# Designing a minibinder against the toxin HicA

The target is the toxin HicA: MTRRQKLIEKAMNNPAGIRFKELCLLAEHMGFQKRGGKGSHVVYERDGVEEILTFQDHKGMAKPYQVKQMLAVIEKYRLGERE

The starting binder is: EPSALTPEERRRIARNLAKVARQLVRAFREAGDGDSEEAADAALFAQRLFAEQFSDRGERRELLRFVKQMRRAVKDGDRDRLERTARRMRRALQ

A model of the two together, with the target as the first chain:
């Protein structure tokens, strides 16, 4: 099981237990690019994905809503799978 | 040049700004819990970030005015104003 797959499972089992940097790493592994940030916020975008993802660093942790949003996008677009 | 976007860069940023505008309108239509409010705040942040990336100062100021108007519409709970302002911004980006 890859590091990426382990992180997806961790996020599914406990969205509240995901660190901000872990969420950013997951997005980058899924082909998202950081398009900017200010203060505690960063913005990610990917060609072929409608959703623009904004993540907030909340005392080192990701907000559960944003973790769930990343997981939903992974499923919707089957990110990380081969055609 | 560092002070000017290429046509391709401008198209990407404009496309992203349009994507975020649609996300904001969708979040407002689906309002009914705290996650919808956080989604709207995140979309407003991303809109400001993308609008600030335009290199032309006049265009950037105009887009930031649209972002400010949409933020006000969200604060006031005015869905019609939000949707109209989002359409005006998309036309300006074309």
């Amino acid at each position: 099981m890859t590091r990426r797959q382990k992180l997806i499972e961790k996020a599914m089992n406990n969205p509240a237990g995901i660190r901000f940097k872990e969420l950013c790493l997951l997005a980058e592994h899924m082909g998202f690019q950081k398009r900017g940030g200010k203060g505690s916020h960063v913005v990610y975008e990917r060609d072929g994905v409608e959703e623009i993802l904004t993540f907030q660093d909340h005392k080192g942790m990701a907000k559960p809503y944003q973790v769930k949003q990343m997981l939903a996008v992974i499923e919707k677009y089957r990110l990380g799978e081969r055609e | 040049e560092p002070s000017a976007l290429t046509p391709e860069e401008r198209r990407r940023i404009a496309r992203n700004l349009a994507k975020v505008a649609r996300q904001l309108v969708r979040a407002f239509r689906e309002a009914g819990d705290g996650d919808s409010e956080e989604a709207a705040d995140a979309a407003l942040f991303a809109q400001r970030l993308f609008a600030e990336q335009f290199s032309d100062r006049g265009e950037r100021r105009e887009l930031l005015r649209f972002v400010k108007q949409m933020r006000r519409a969200v604060k006031d709970g005015d869905r019609d104003r939000l949707e109209r302002t989002a359409r005006r911004m998309r036309r300006a980006l074309q």

All structures and binding effects here come from computation rather than measurement.

## Helix 1 and the target's charged residues

Mutant 1 changes binder lysine 19 to histidine, arginine 22 to tyrosine and aspartate 35 to leucine. Predicted binding is greatly reduced from the starting design, our baseline. In helix 1, Lys19 and Arg22 originally form salt bridges with target Glu45 and Glu50. Removing both positive charges may explain why no reliable complex emerges.

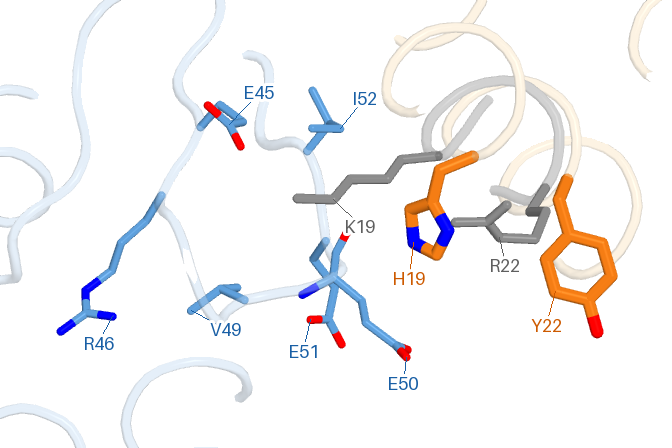
Lysine 19 to histidine and arginine 22 to tyrosine (old side chains gray, new orange), with target Glu45 and Glu50 (blue). Only one of the repeated predictions is pictured each time, with dashes for its possible hydrogen bonds; the discussion ignores those that don't recur across predictions.

Mutant 2, arginine 12 to glutamate, asparagine 16 to leucine and arginine 22 to tyrosine, is inferior by the score. Glu12 only grazes target Arg35, so the charge reversal brings no salt bridge. Leu16 trades target Ile52 for Arg35, and Tyr22 gives up the bridge to target Glu50.

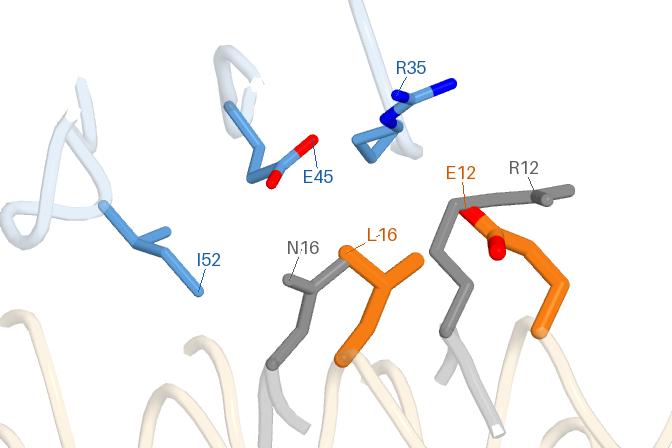
Asparagine 16 to leucine and arginine 12 to glutamate, with target Arg35, Glu45 and Ile52.

## Helix 2 and the surface from target Tyr65 to Val43

Mutant 3 takes aspartate 35 to glutamate, glutamate 38 to glycine and phenylalanine 50 to leucine, and is computed to be strongly unfavorable. Gly38 cannot keep the salt bridge to target Lys63. Phe50 rests against target Arg35, Val43 and Ile52, whereas the smaller leucine holds none of them.

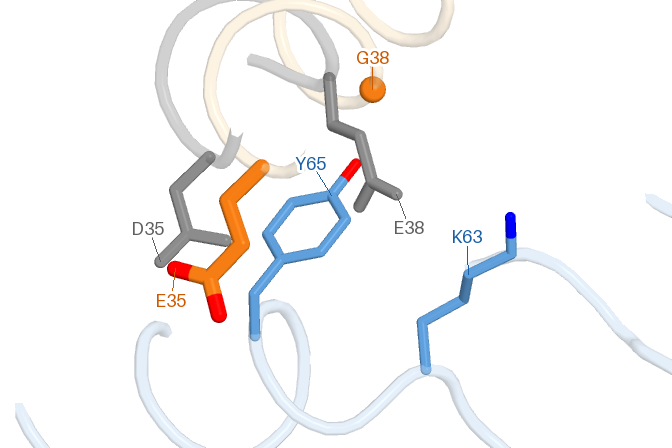
Glutamate 38 to glycine and aspartate 35 to glutamate, with target Lys63 and Tyr65.

With arginine 12 to glutamate, lysine 19 to asparagine and phenylalanine 50 to isoleucine, mutant 4 has sharply reduced predicted binding. Its placement is uncertain, plausibly because Lys19's charge and Phe50's ring disappear together.

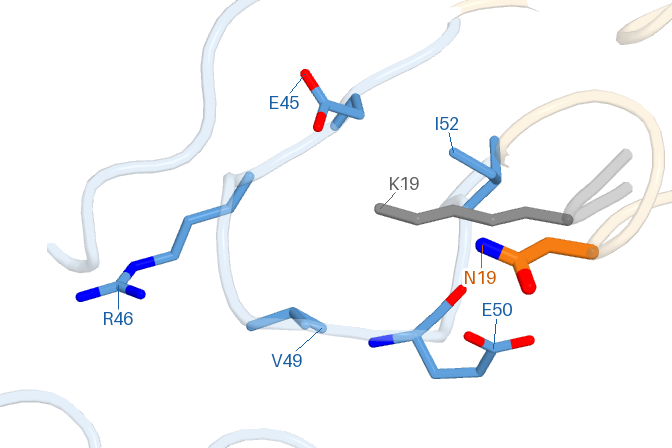
Lysine 19 to asparagine, overlaid on the baseline pose near target Glu45.

Mutant 5 changes arginine 22 to lysine, aspartate 35 to glutamate and glutamate 52 to arginine. Predicted binding is essentially unchanged, and the baseline stays. Glu35 still touches target Tyr65, and position 52 has no lasting partner either way. Lys22 loses the bridge to target Glu50, suggesting that this pair is dispensable.

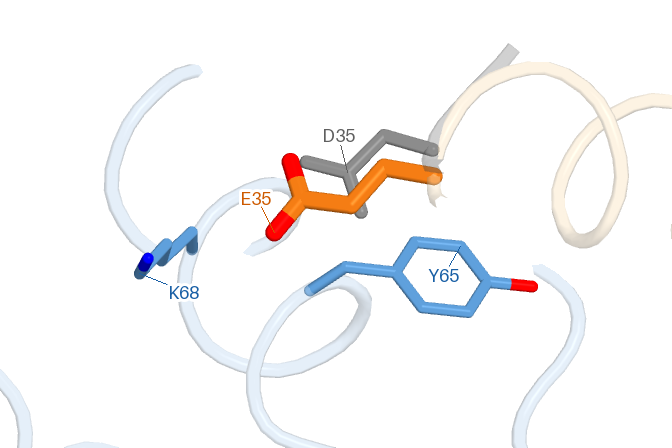
Aspartate 35 to glutamate, with target Tyr65 and Lys68.

Mutant 6, aspartate 35 to glutamate, leucine 49 to glutamate and phenylalanine 50 to leucine, is far inferior by the score. Glu35 gains a bridge to target Lys68, but positions 49 and 50 both release target Val43, and Lys19 loses its bridge. The new ion pair apparently cannot compensate.

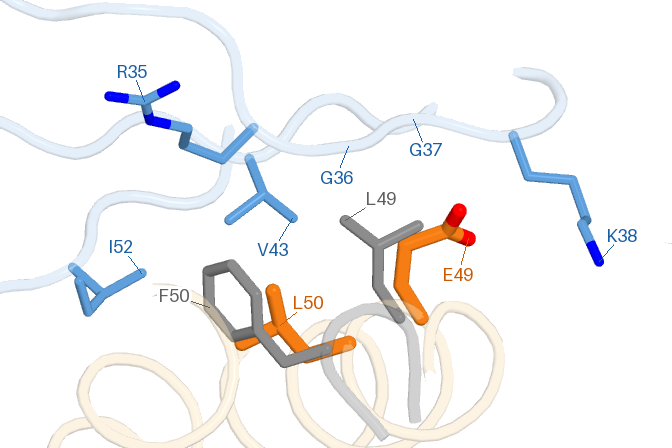
Leucine 49 to glutamate and phenylalanine 50 to leucine, with target Gly37, Val43 and Ile52.

In mutant 7, isoleucine 13 to leucine, alanine 39 to leucine and alanine 40 to glutamine greatly reduce predicted binding. No dependable pose results. Of the original residues only Ala39 even brushes the target, at Tyr65, so the contacts offer no explanation.

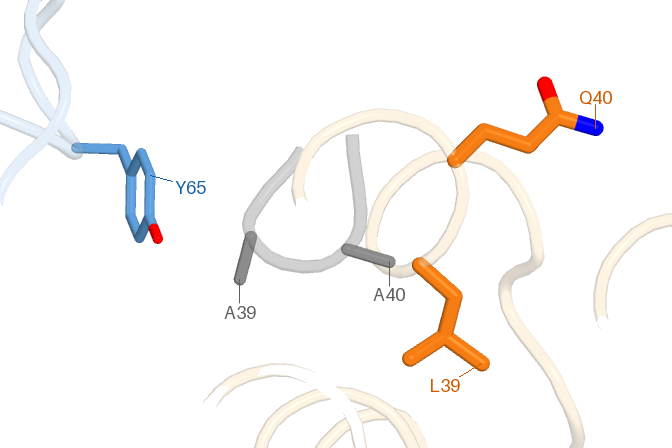
Alanine 39 to leucine and alanine 40 to glutamine, overlaid on the baseline pose near target Tyr65.

Mutant 8 changes phenylalanine 28 to glycine, alanine 39 to leucine and leucine 49 to glutamate. Predicted binding is improved, making this the baseline. The longer Leu39 lies against the ring of target Tyr65. Glu49 gives up leucine's contact with target Val43 but hydrogen-bonds to the backbone of target Gly37, in a loop. Position 28 stays off the interface. Leu39 and Glu49 each appear in an unfavorable mutant too, so context seems to matter, and no single replacement earns the credit.

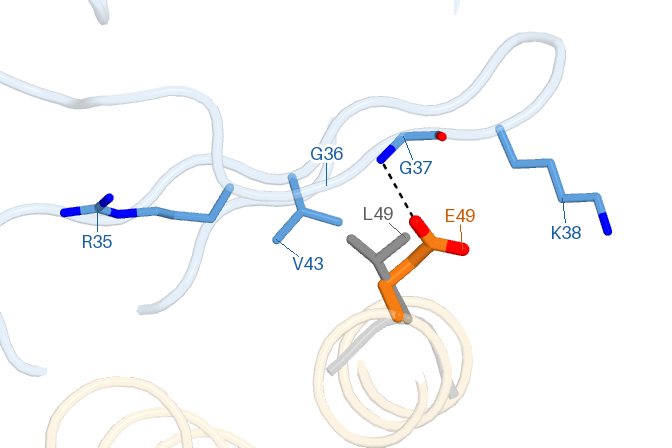
Leucine 49 to glutamate, with target Gly37, Lys38 and Val43.

## Polar contacts around target Glu45 and Lys38

Mutant 9, lysine 19 to arginine, glutamate 38 to asparagine and glutamate 49 to histidine, is computed to be unfavorable. Arg19 keeps the salt bridge and adds backbone hydrogen bonds, while Asn38 still meets target Tyr65. His49 bonds to the backbone of target Arg35 instead of Gly37, and binder Phe45 and Ala46 lose some packing, which may outweigh the additions.

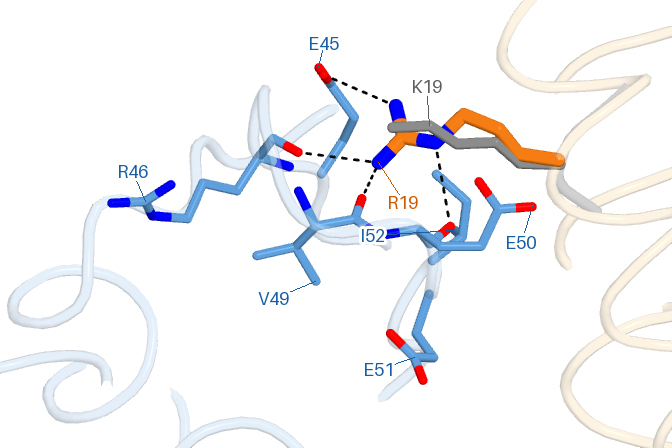
Lysine 19 to arginine, with target Glu45, Arg46, Val49 and Glu50.

Mutant 10 takes arginine 12 to tyrosine, glutamate 38 to glutamine and glutamate 49 to alanine, and is far inferior by the score. Alanine cannot make Glu49's hydrogen bond, but without a trustworthy pose the cause remains open.

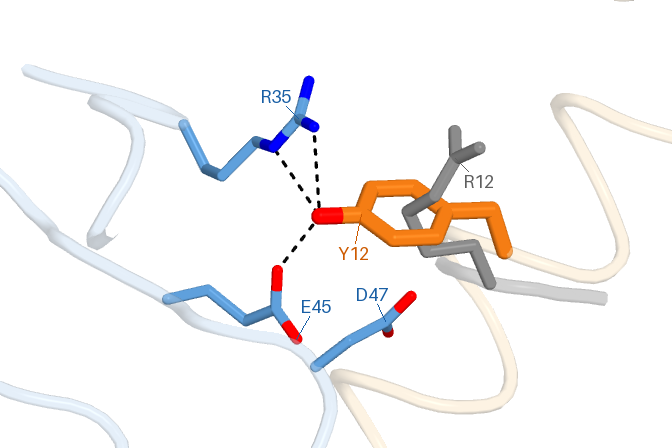
Arginine 12 to tyrosine, with target Arg35, Glu45 and Asp47.

Mutant 11 combines valine 20 to alanine, aspartate 33 to serine and phenylalanine 45 to tyrosine. It is superior by the score and becomes the baseline. Tyr45 keeps the ring contacts with target Gly37, His41 and Val43 and adds a hydrogen bond, presumably through its hydroxyl, to the backbone of target Lys38. That lysine also gains salt bridges with binder Glu49 and Glu52. Ala20 loosens contact with target Ile52, and loop position 33 remains off the interface, so the new polar network is the likeliest explanation.

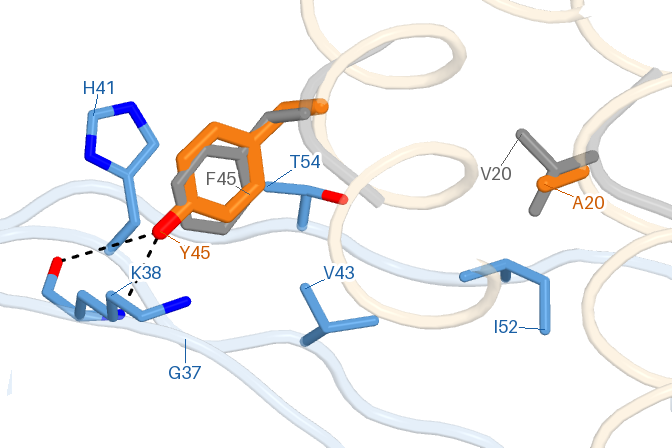
Phenylalanine 45 to tyrosine and valine 20 to alanine, with target Lys38, His41 and Ile52.

With leucine 39 to alanine, alanine 40 to methionine and tyrosine 45 to phenylalanine, mutant 12 has reduced predicted binding. Ala39 scarcely reaches target Tyr65, and Met40 finds no partner. The hydrogen bond and both bridges to target Lys38 vanish. This supports Leu39 and Tyr45 without separating their effects.

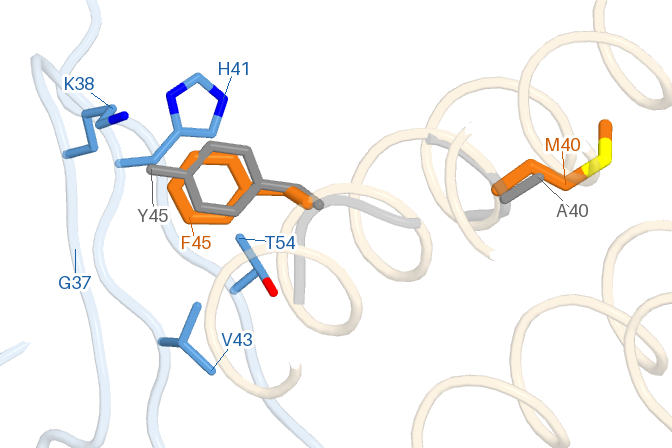
Tyrosine 45 to phenylalanine and alanine 40 to methionine, with target Lys38 and His41.

Mutant 13, lysine 19 to methionine, alanine 20 to glutamine and arginine 22 to methionine, is computed to be highly unfavorable. It cannot be placed reliably. Methionine is long but neutral, so the likely problem is losing the charge pairing with target Glu45 and Glu50.

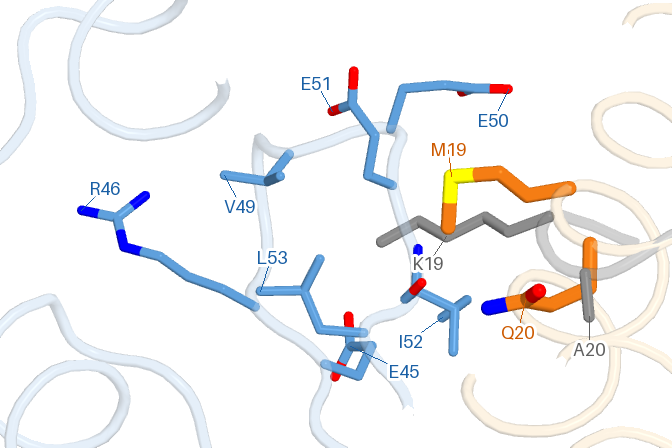
Lysine 19 to methionine and alanine 20 to glutamine, overlaid on the baseline pose near target Glu45 and Ile52.

In mutant 14, arginine 12 to glutamine, asparagine 16 to glutamate and glutamate 38 to aspartate sharply reduce predicted binding. Where neutral Asn16 touches target Glu45, Glu16 brings a like charge and probably repulsion. Gln12 leaves target Arg35, while Asp38 stays on target Tyr65.

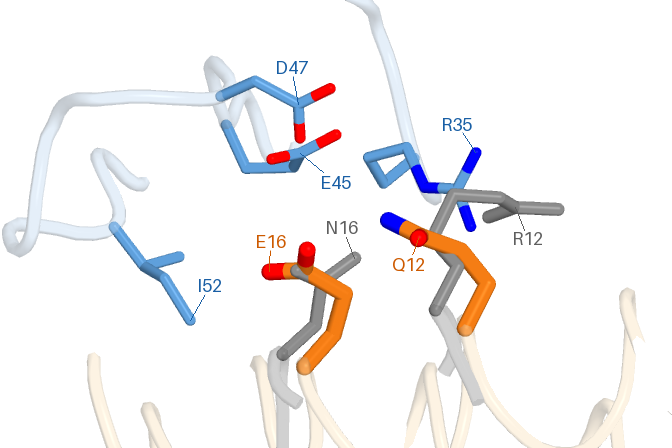
Asparagine 16 to glutamate and arginine 12 to glutamine, with target Arg35 and Glu45.

## Along the target's strands

Mutant 15 changes arginine 12 to glutamine, aspartate 35 to leucine and alanine 42 to serine. By the score it is far inferior. Leu35 keeps contact with target Tyr65, and Ser42 adds a hydrogen bond to target Thr54. Gln12 sheds both the like-charge contact and most of the packing with target Arg35. These contacts do not readily explain so large a drop.

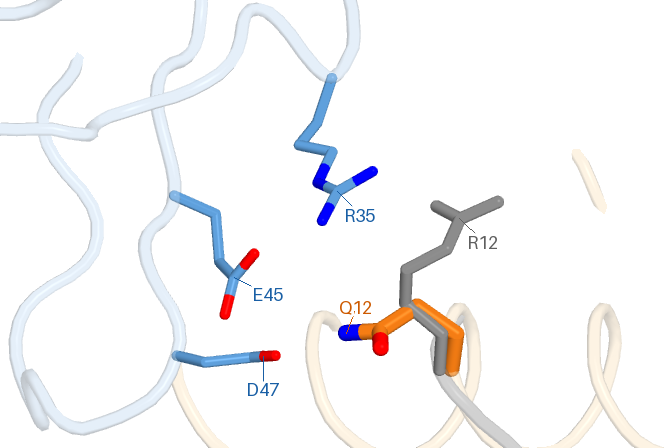
Arginine 12 to glutamine, with target Arg35, Glu45 and Asp47.

Mutant 16, alanine 40 to lysine, tyrosine 45 to phenylalanine and arginine 71 to glycine, has greatly reduced predicted binding. No convincing complex forms in the model. Only position 45 contacts the target in the baseline, so its lost hydroxyl may matter, though glycine could also destabilize helix 3.

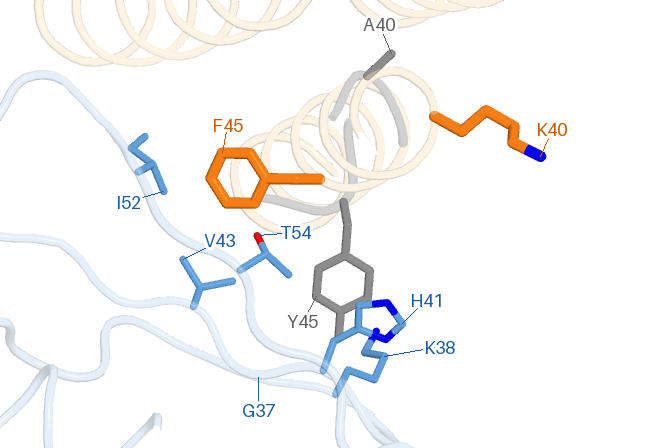
Tyrosine 45 to phenylalanine and alanine 40 to lysine, overlaid on the baseline pose near target Lys38 and His41.

Mutant 17 takes glutamine 23 to tryptophan, leucine 39 to arginine and glutamine 53 to tryptophan, and is computed to be strongly unfavorable. Its pose is unresolved. Gln23 and Gln53 hydrogen-bond to the target backbone at Ile52 and Arg35, roles that bulky rings may fill poorly. Arginine also replaces a nonpolar partner of target Tyr65.

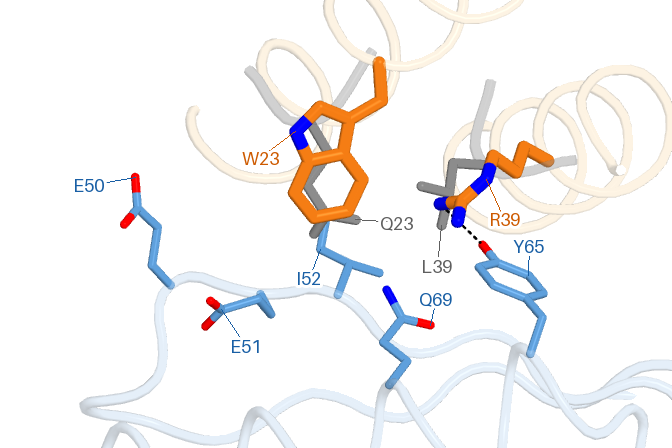
Glutamine 23 to tryptophan and leucine 39 to arginine, with target Ile52 and Tyr65.

Mutant 18 combines alanine 20 to tyrosine, glutamine 23 to arginine and phenylalanine 50 to leucine. Predicted binding is sharply reduced. The binder shifts, with Tyr20 bonding to the backbone of target Ile52 and Thr54. Arg23 loses glutamine's hydrogen bond, and Leu50 retains only target Ile52, losses the new bonds apparently cannot offset.

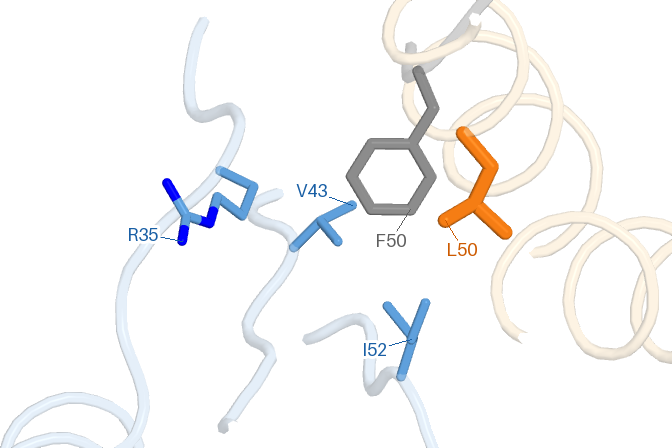
Phenylalanine 50 to leucine, with target Arg35, Val43 and Ile52.

## The whole interface

The best design is mutant 11, whose predicted binding is greatly improved over the start: EPSALTPEERRRIARNLAKAARQLVRAGREAGSGDSEELADAALYAQREFAEQFSDRGERRELLRFVKQMRRAVKDGDRDRLERTARRMRRALQ

It carries Gly28, Leu39 and Glu49 from mutant 8, plus Ala20, Ser33 and Tyr45.

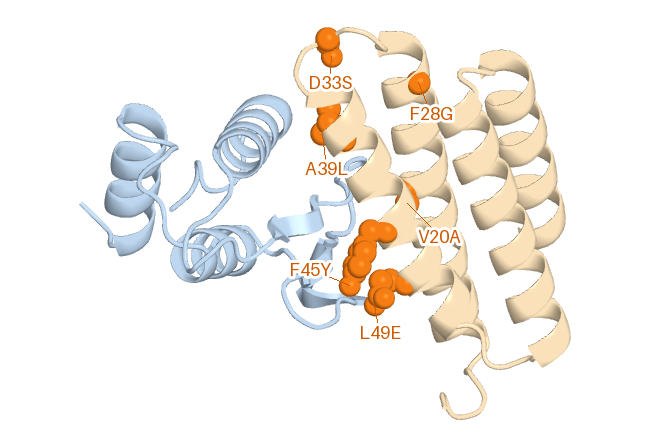
The final complex, with the target pale blue, the binder pale orange and side chains that differ from the start as orange spheres.

On binder helix 2, the predictions favor two aromatic rings: Phe50 across target Arg35, Val43 and Ile52, and Tyr45 against target His41 and Val43, bonded to the neighboring loop. They also favor acidic Glu49 and Glu52 near target Lys38, and nonpolar Leu39 beside Glu38 on target Tyr65. On helix 1, they favor positive Lys19 and neutral Asn16 facing target Glu45. The amides of Gln23 and Gln53 tie both helices to the target backbone.

The predictions argue against an aliphatic residue at binder position 50, a neutral one at 19, an acid at 16 or a bulky one at 23. Every mutant replacing Arg12 is also inferior by the score, despite that residue's like-charged neighbor, target Arg35. Because the replacements come in groups, each of these preferences remains an inference.